Scientist: The target is a YwqK family antitoxin from a Nocardiopsaceae toxin-antitoxin system.

Target sequence: MKRVRDDEVDGDEFGTLLYEGEPFTGEVVEAAPSGQIISLMTYKDGYEDGPWLEWYPDGSPRIEGQNVFGKGAVGRWREWYSNGQLAKDQEFDERGNEISRRQWDEDGNLVEDVMYRK

Starting nanobody, numbered sequentially along the chain: QVQLQESGGGLVQAGDSLRLSCAASGRTSDIAYMGWFRQAPGKEREFVAASASSTRYADSVKGRFTISRNNAKNTVYLQMNSLKPEDTAVYYCVAVVFRGPRRRRIYPSIYYWGQGTQVTVSS

Modelled complex:
Amino acid sequence: MKRVRDDEVDGDEFGTLLYEGEPFTGEVVEAAPSGQIISLMTYKDGYEDGPWLEWYPDGSPRIEGQNVFGKGAVGRWREWYSNGQLAKDQEFDERGNEISRRQWDEDGNLVEDVMYRK
Amino acid sequence: QVQLQESGGGLVQAGDSLRLSCAASGRTSDIAYMGWFRQAPGKEREFVAASASSTRYADSVKGRFTISRNNAKNTVYLQMNSLKPEDTAVYYCVAVVFRGPRRRRIYPSIYYWGQGTQVTVSS
């Protein structure tokens, strides 16, 4: 799978990701000044498809999820605070609709717990 | 955090017209663009049309479908003329939010989908 840097790509007004003027298929990585990879975003034909991973500069996870072309987010998506506490835990169905969401504050207290009926 | 409500689907004959609408509510100020996808039985969901400062259409619908948007109402419309049996599908409204301004060259997208509205075109 082709991998390019975030500064080698550009987006149009509809969010289509272009590499050298063409819709991109592969991975886009962003690195902190230290060289630490802080994001890896996967695309197909210029649209999000596959893993979506982000890290804090110290290498700890920030976001973990995945997309499917034409649907957006699917499955489980998690987000953490920089202190390692889970901040958000979402589930999306195979159509790309959010079916549940939990959120916590930085101390680990549950502040939102929502189930959408299906 | 965006909710979509679609309307306007139905059963029609080839050559007829239909108008779909989709109203967005919730955090609508974050919406970058709205549009329509469709999915026929046994097929992948496919792009139909999108509206931002300009419009974009799939080749299969150009000249027959027109997307329009009322920004004050956060509502997008799809006027479907000269319908064909091959247009039969569930039509999904989409609202797309870009994640944040710090990624100016990359537009990480969050997609919000409607429940879908069935359009059936009989021959």
């Amino acid at each position: 799978m082709k991998r390019v840097r975030d500064d080698e790509v550009d987006g149009d007004e509809f969010g289509t990701l272009l590499y050298e003027g063409e819709p991109f298929t592969g991975e886009v990585v962003e690195a902190a000044p230290s060289g630490q990879i802080i994001s890896l975003m996967t695309y197909k034909d210029g649209y999000e498809d596959g893993p979506w991973l982000e890290w804090y500069p110290d290498g700890s996870p920030r976001i973990e999820g995945q997309n499917v072309f034409g649907k957006g987010a699917v499955g489980r998506w998690r987000e953490w605070y920089s202190n390692g506490q889970l901040a958000k835990d979402q589930e999306f169905d195979e159509r790309g609709n959010e079916i549940s969401r939990r959120q916590w504050d930085e101390d680990g207290n549950l502040v939102e717990d929502v189930m959408y009926r299906k | 955090q965006v909710q979509l409500q679609e309307s306007g689907g139905g059963l029609v004959q080839a050559g007829d017209s239909l108008r779909l609408s989709c109203a967005a509510s919730g955090r609508t100020s974050d919406i970058a663009y709205m549009g329509w996808f469709r999915q026929a039985p046994g097929k992948e969901r496919e792009f139909v049309a999108a509206s931002a400062s300009s419009t974009r259409y799939a080749d299969s619908v150009k000249g027959r479908f027109t997307i329009s948007r009322n920004n004050a109402k956060n509502t997008v419309y799809l006027q479907m003329n000269s319908l064909k049996p091959e247009d039969t599908a569930v039509y999904y409204c989409v609202a797309v939010v870009f994640r944040g301004p710090r990624r100016r060259r990359i537009y990480p997208s969050i997609y919000y989908w409607g429940q879908g509205t069935q359009v059936t075109v009989s021959s």

Colleague: All structures and binding changes here are computed predictions of each variant's interface, not measurements.

Scientist: What happens with serine 109 to histidine, in the binder's CDR3?

Colleague: Predicted affinity is much higher, and this becomes the template, the design that later mutations build on. The starting nanobody has no reliable placement on the target. With His109 it does: the residue lies against the target's Gly15, Tyr47 and Glu48, hydrogen-bonds to the Phe14 backbone, and bonds to Glu48 through both side chain and backbone. A ring that offers a flat surface as well as polar nitrogens probably anchors the loop where serine is too small.

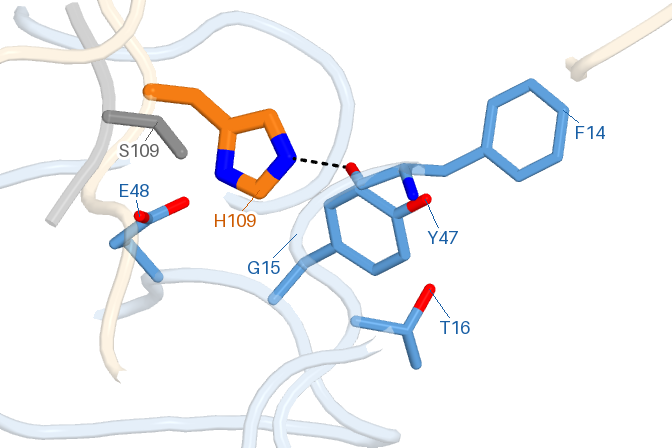
Serine 109 to histidine near the target's Phe14, Gly15, Tyr47 and Glu48, with the old side chain gray, the new one orange and target residues blue. Each close-up shows one of several predicted models, with close polar atoms joined by dashes; the text follows the consensus of the predictions, so the two can differ.

Scientist: And tyrosine 107 to valine, in the same loop?

Colleague: Predicted affinity is far lower. Tyr107 rests on the target's Gly11 and Gly15, whereas the valine variant cannot be placed with confidence. Glycines leave backbone exposed for a ring to cover, and a short, branched side chain probably cannot do that.

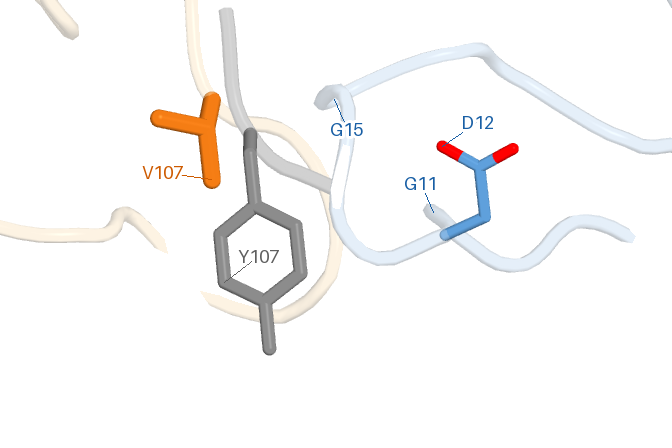
Tyrosine 107 to valine, with the target's Gly11, Asp12 and Gly15.

Scientist: What about arginine 105 to leucine, also in CDR3?

Colleague: That gives a much lower predicted affinity. Arg105 lies along the target's Asp10, forms a salt bridge with it, and pairs its backbone with Gly11. Leucine only contacts Gly11. The loop also shifts: the binder's Pro108 reaches target Trp77 and its Tyr111 bonds to Glu48, but its Arg103 loses a salt bridge to Glu30, and Ile106 and Tyr107 lose contacts. The charge pair likely helps hold this stretch in register.

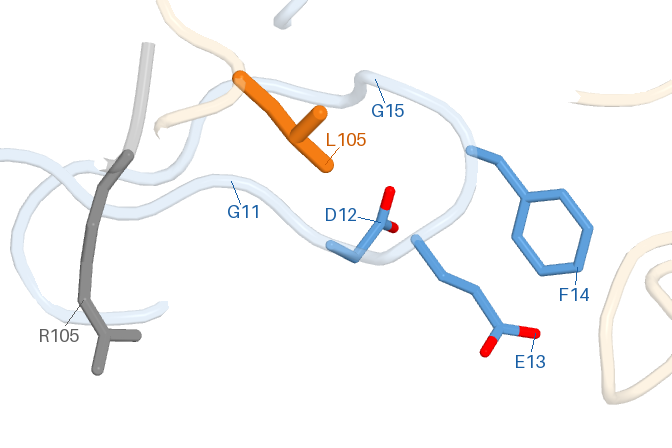
Arginine 105 to leucine, with the old binder laid onto the new pose, near the target's Gly11, Asp12 and Glu13.

Scientist: How does isoleucine 110 to glutamine fare, further along CDR3?

Colleague: Predicted affinity is higher, so Gln110 joins His109 in the template. Isoleucine makes no lasting target contact, while the glutamine amide hydrogen-bonds to the backbone of the target's Gly96. The binder's Arg99 also gains a bond to Asn67 and its Tyr111 meets Gly70, though its Ile106 leaves Asp6 and its Trp113 leaves Lys71. Giving an idle side chain a polar partner plausibly helps.

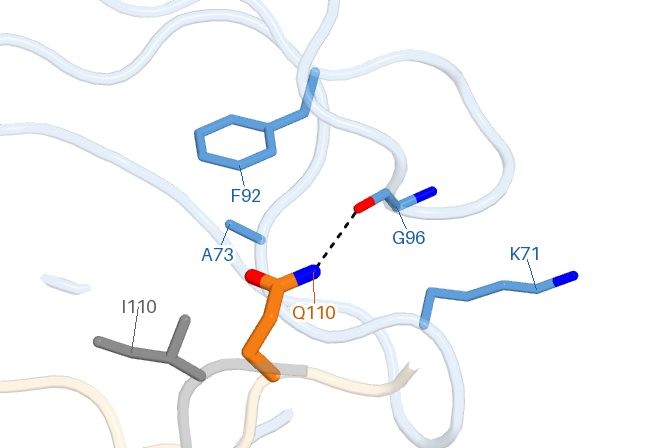
Isoleucine 110 to glutamine, with the target's Lys71, Ala73, Phe92 and Gly96.

Scientist: In CDR1, what does tyrosine 33 to arginine do?

Colleague: It leaves predicted affinity far lower. Tyr33 both presses against the target's Phe14 and hydrogen-bonds to its backbone. With arginine, no dependable binding arrangement emerges. Arginine can donate hydrogen bonds, but its flexible, charged chain is probably a poor substitute for a rigid ring.

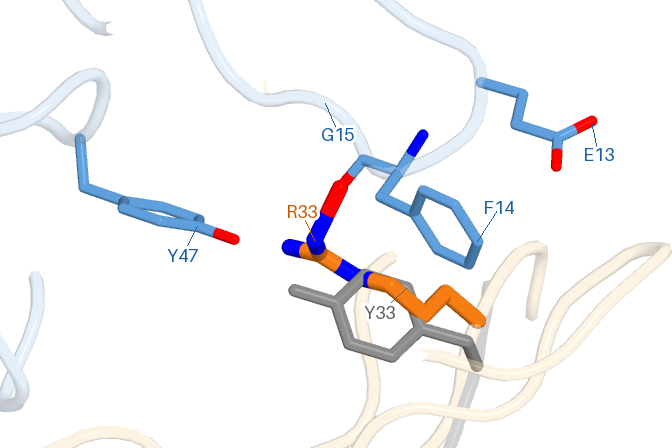
Tyrosine 33 to arginine beside the target's Glu13, Phe14, Gly15 and Tyr47.

Scientist: And tyrosine 33 to leucine?

Colleague: Again predicted affinity is much lower, and the complex is uncertain. Leucine is hydrophobic, but has neither the flat face nor the hydroxyl. Together, these trials suggest that the target's Phe14 favors tyrosine's combination of packing and hydrogen bonding.

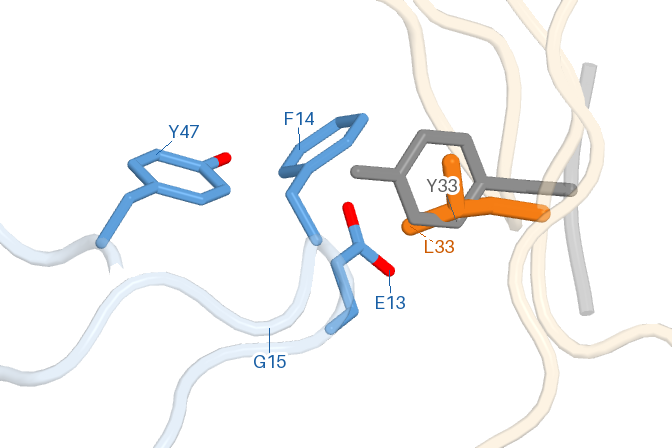
Tyrosine 33 to leucine beside the target's Glu13, Phe14, Gly15 and Tyr47.

Scientist: What comes of arginine 103 to glutamine, in CDR3?

Colleague: A much lower predicted affinity. In this template Arg103 sits near the target's Arg62, a like charge, and glutamine has no stable partner. The binder's Tyr111 loses Gly70, while its Ile106 regains Asp6. Removing a repulsion should help, so these contacts don't explain the result. Arg103 does pair with target glutamates in other modelled complexes, so its charge may still be useful.

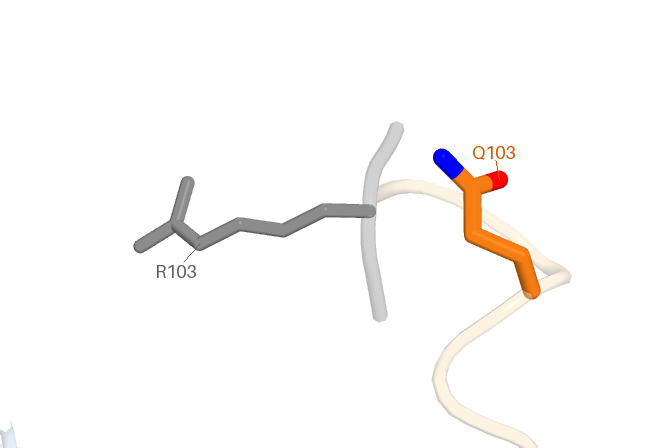
Arginine 103 to glutamine, with the old binder laid onto the new pose and no target residue close enough to draw.

Scientist: Over in CDR2, how about arginine 56 to glutamate?

Colleague: Predicted affinity is lower. Arg56 makes a salt bridge with the target's Asp12, hydrogen-bonds to Thr16 and touches Phe14. Glutamate keeps only the Phe14 contact, and the binder's Ala52 comes away from Glu13. A negative charge is probably unwelcome beside this acidic stretch.

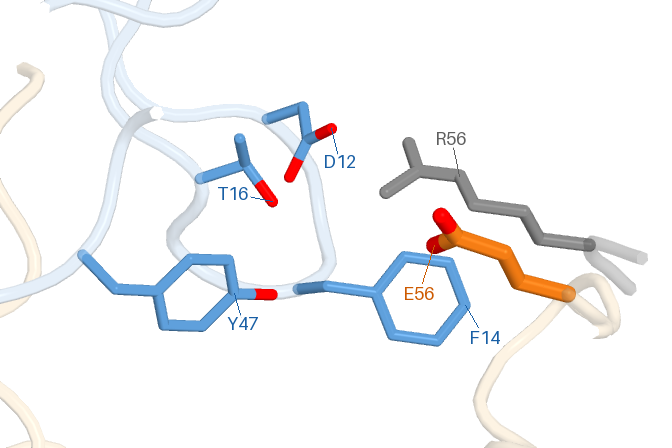
Arginine 56 to glutamate, with the target's Asp12, Phe14, Thr16 and Tyr47.

Scientist: And arginine 56 to leucine?

Colleague: Here predicted affinity is higher, and Leu56 enters the template. Leucine also gives up the target's Asp12 and Thr16 while staying against Phe14, and the binder's framework residue Phe37 gains contact with target Phe69. So the salt bridge is dispensable. Glutamate's problem is more likely its own charge, whereas a nonpolar side chain suits the Phe14 ring.

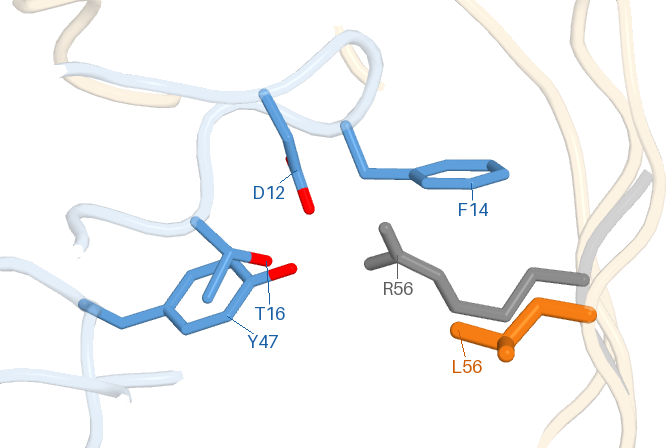
Arginine 56 to leucine, with the target's Asp12, Phe14, Thr16 and Tyr47.

Scientist: What does serine 54 to threonine do, nearby in CDR2?

Colleague: The variant has a far lower predicted affinity. Ser54 hydrogen-bonds to the target's Glu13 through its backbone and side chain. Threonine keeps those bonds and adds packing against Glu13, so the local contacts don't account for the drop. Farther off, the binder's Arg99 gains Trp77, but its Phe37 loses Phe69 and its Trp113 loses a bond to the Gly70 backbone. The extra methyl may nudge the whole nanobody.

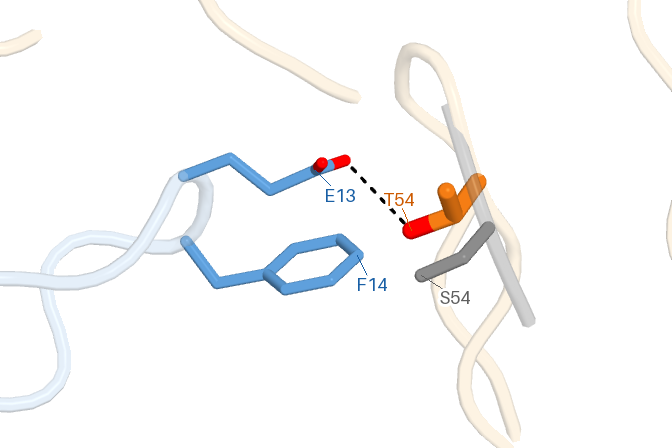
Serine 54 to threonine next to the target's Glu13 and Phe14.

Scientist: And serine 54 to tyrosine?

Colleague: Predicted affinity is much lower here too, with no trustworthy docking. Tyrosine carries its hydroxyl far from where serine meets the target's Glu13. Both replacements are larger than serine, which suggests this position has little spare room.

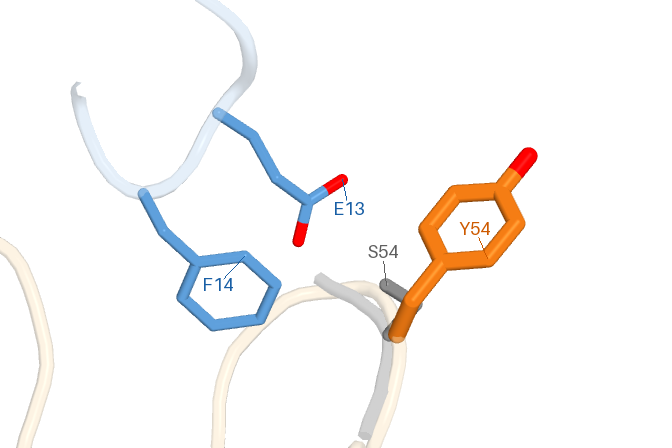
Serine 54 to tyrosine, with the variant laid onto the earlier design's pose, next to the target's Glu13 and Phe14.

Scientist: What if the template takes histidine 109 to serine, restoring that CDR3 residue?

Colleague: Predicted affinity becomes far lower. In place of histidine's network with the target's Phe14, Gly15, Tyr47 and Glu48, there is once more no well-defined complex. Gln110 and Leu56 are both present, so their predicted benefits cannot make up for losing His109.

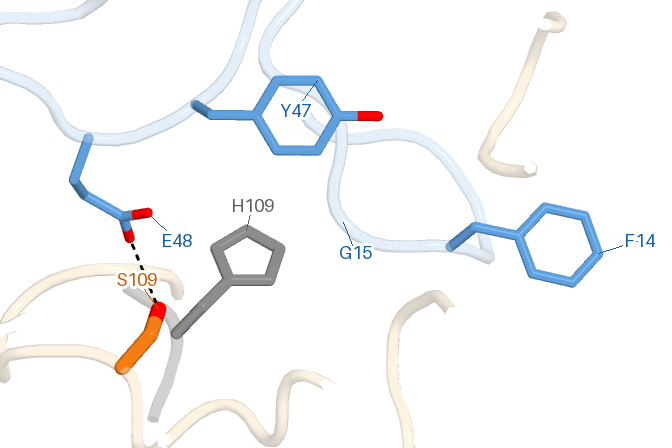
Histidine 109 to serine, with the target's Phe14, Gly15, Tyr47 and Glu48.

Scientist: How does arginine 99 to leucine turn out, early in CDR3?

Colleague: It has a much lower predicted affinity. Arg99 forms a salt bridge with the target's Glu48, hydrogen-bonds to Asn67 and lies against Ala73. Leucine holds on to none of them. The binder's Phe37, Tyr111 and Trp113 also lose contacts at target Phe69 and Gly70, despite Ile106 reaching Asp6 and Trp113 reaching Lys71. Unlike position 56, this site seems to need arginine's reach and polar tip.

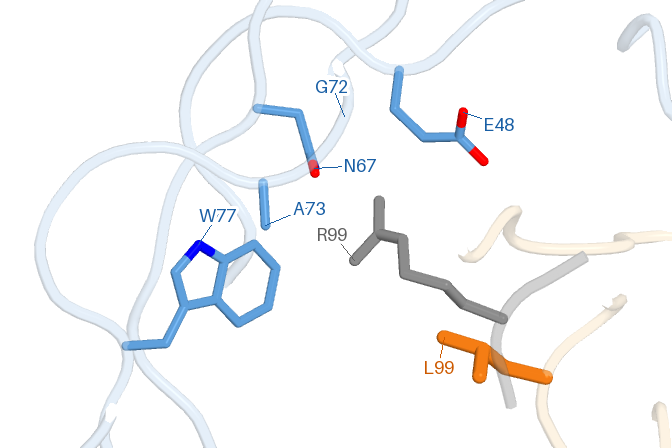
Arginine 99 to leucine, with the target's Glu48, Asn67, Ala73 and Trp77.

Scientist: And isoleucine 106 to proline, in the middle of CDR3?

Colleague: Predicted affinity is far lower. Ile106 nestles against the target's Val9 and Met41, while the proline variant finds no convincing position. Proline offers less hydrophobic reach and restricts the backbone, and either could unsettle the loop.

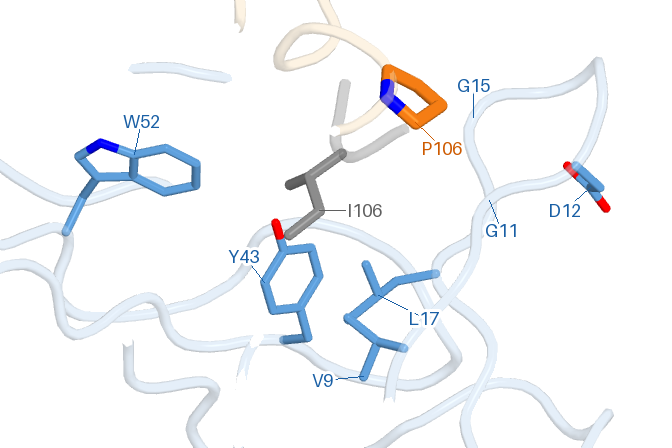
Isoleucine 106 to proline, with the target's Val9, Leu17, Tyr43 and Trp52.

Scientist: What about phenylalanine 98 to asparagine, near the start of CDR3?

Colleague: The result is a much lower predicted affinity. Phe98 covers the target's Phe14 and Gly15, and with asparagine the binder's placement becomes unreliable. A small polar amide probably cannot replace that broad nonpolar surface.

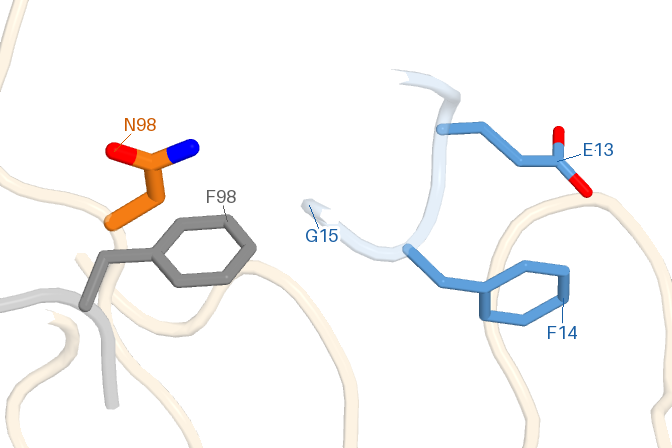
Phenylalanine 98 to asparagine beside the target's Glu13, Phe14 and Gly15.

Scientist: Back at that other CDR3 position, what does isoleucine 106 to arginine do?

Colleague: Predicted affinity ends up far lower, and no credible complex forms. Arginine has ample length, but would bring a charge to the greasy patch at the target's Val9 and Met41. Taken with proline, this suggests that the site wants a nonpolar side chain shaped like isoleucine.

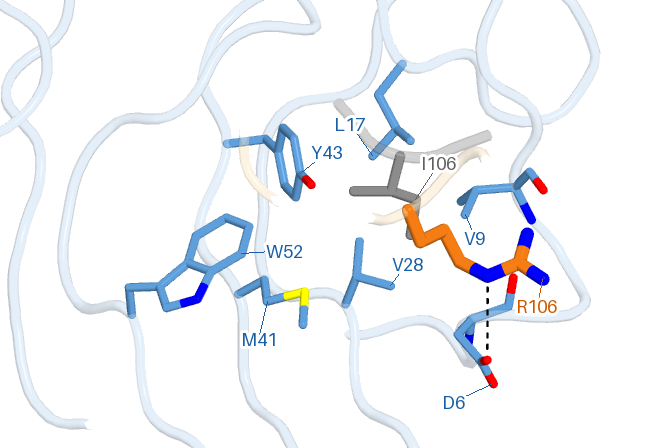
Isoleucine 106 to arginine, with the target's Val9, Leu17, Val28, Met41 and Tyr43.

Scientist: And tyrosine 111 to glutamine, toward the end of CDR3?

Colleague: That makes predicted affinity much lower. Tyr111 lies across the target's Gly70, Lys71 and Gly72, whereas the glutamine variant has no settled position. As with Tyr107, a flat ring appears well suited to a glycine-rich surface.

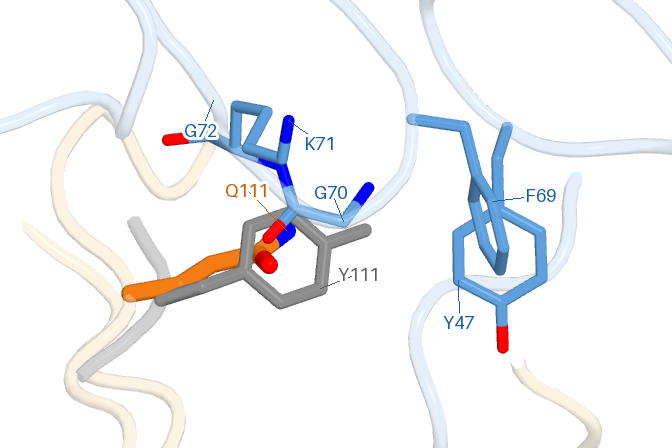
Tyrosine 111 to glutamine, with the variant laid onto the earlier design's pose, near the target's Gly70, Lys71 and Gly72.

Scientist: Which design comes out best overall?

Colleague: The template carrying serine 109 to histidine, isoleucine 110 to glutamine and arginine 56 to leucine. Its predicted affinity is far higher than the starting nanobody's, although confidence in the modelled interface is only moderate.

Its sequence is: QVQLQESGGGLVQAGDSLRLSCAASGRTSDIAYMGWFRQAPGKEREFVAASASSTLYADSVKGRFTISRNNAKNTVYLQMNSLKPEDTAVYYCVAVVFRGPRRRRIYPHQYYWGQGTQVTVSS

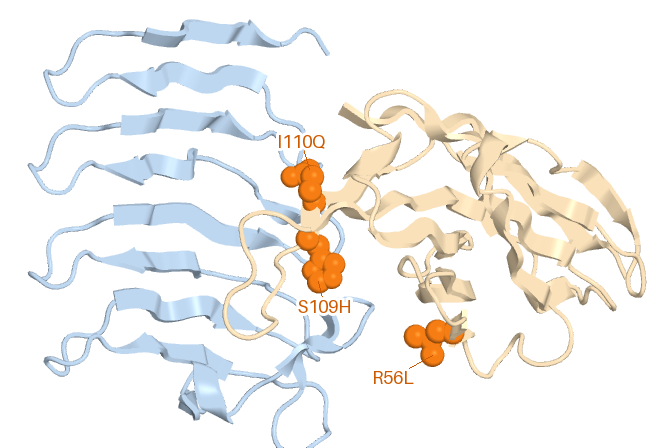
The whole final complex, with the target pale blue, the binder pale orange and side chains that differ from the start as orange spheres.

Scientist: So what does this target want from a binder?

Colleague: The predictions favor surrounding the target's Phe14 with aromatic and nonpolar side chains, here the binder's Tyr33, Phe98 and Leu56. They favor His109 linking that loop to the target's Tyr47 and Glu48, and a small hydroxyl side chain at binder position 54 for Glu13.

Elsewhere in CDR3, they favor Arg99 and Arg105 facing the target's Glu48 and Asp10, Ile106 on its Val9 and Met41, and Gln110 reaching its Gly96 backbone. Tyrosines are preferred at binder positions 107 and 111, though only Tyr111 keeps a steady contact in the final complex. Arg103 is also preferred, and there pairs with the target's Glu54.

On the binder, the predictions argue against removing those rings or CDR3 arginines, enlarging position 54, putting an acid at 56, or placing proline or arginine at 106.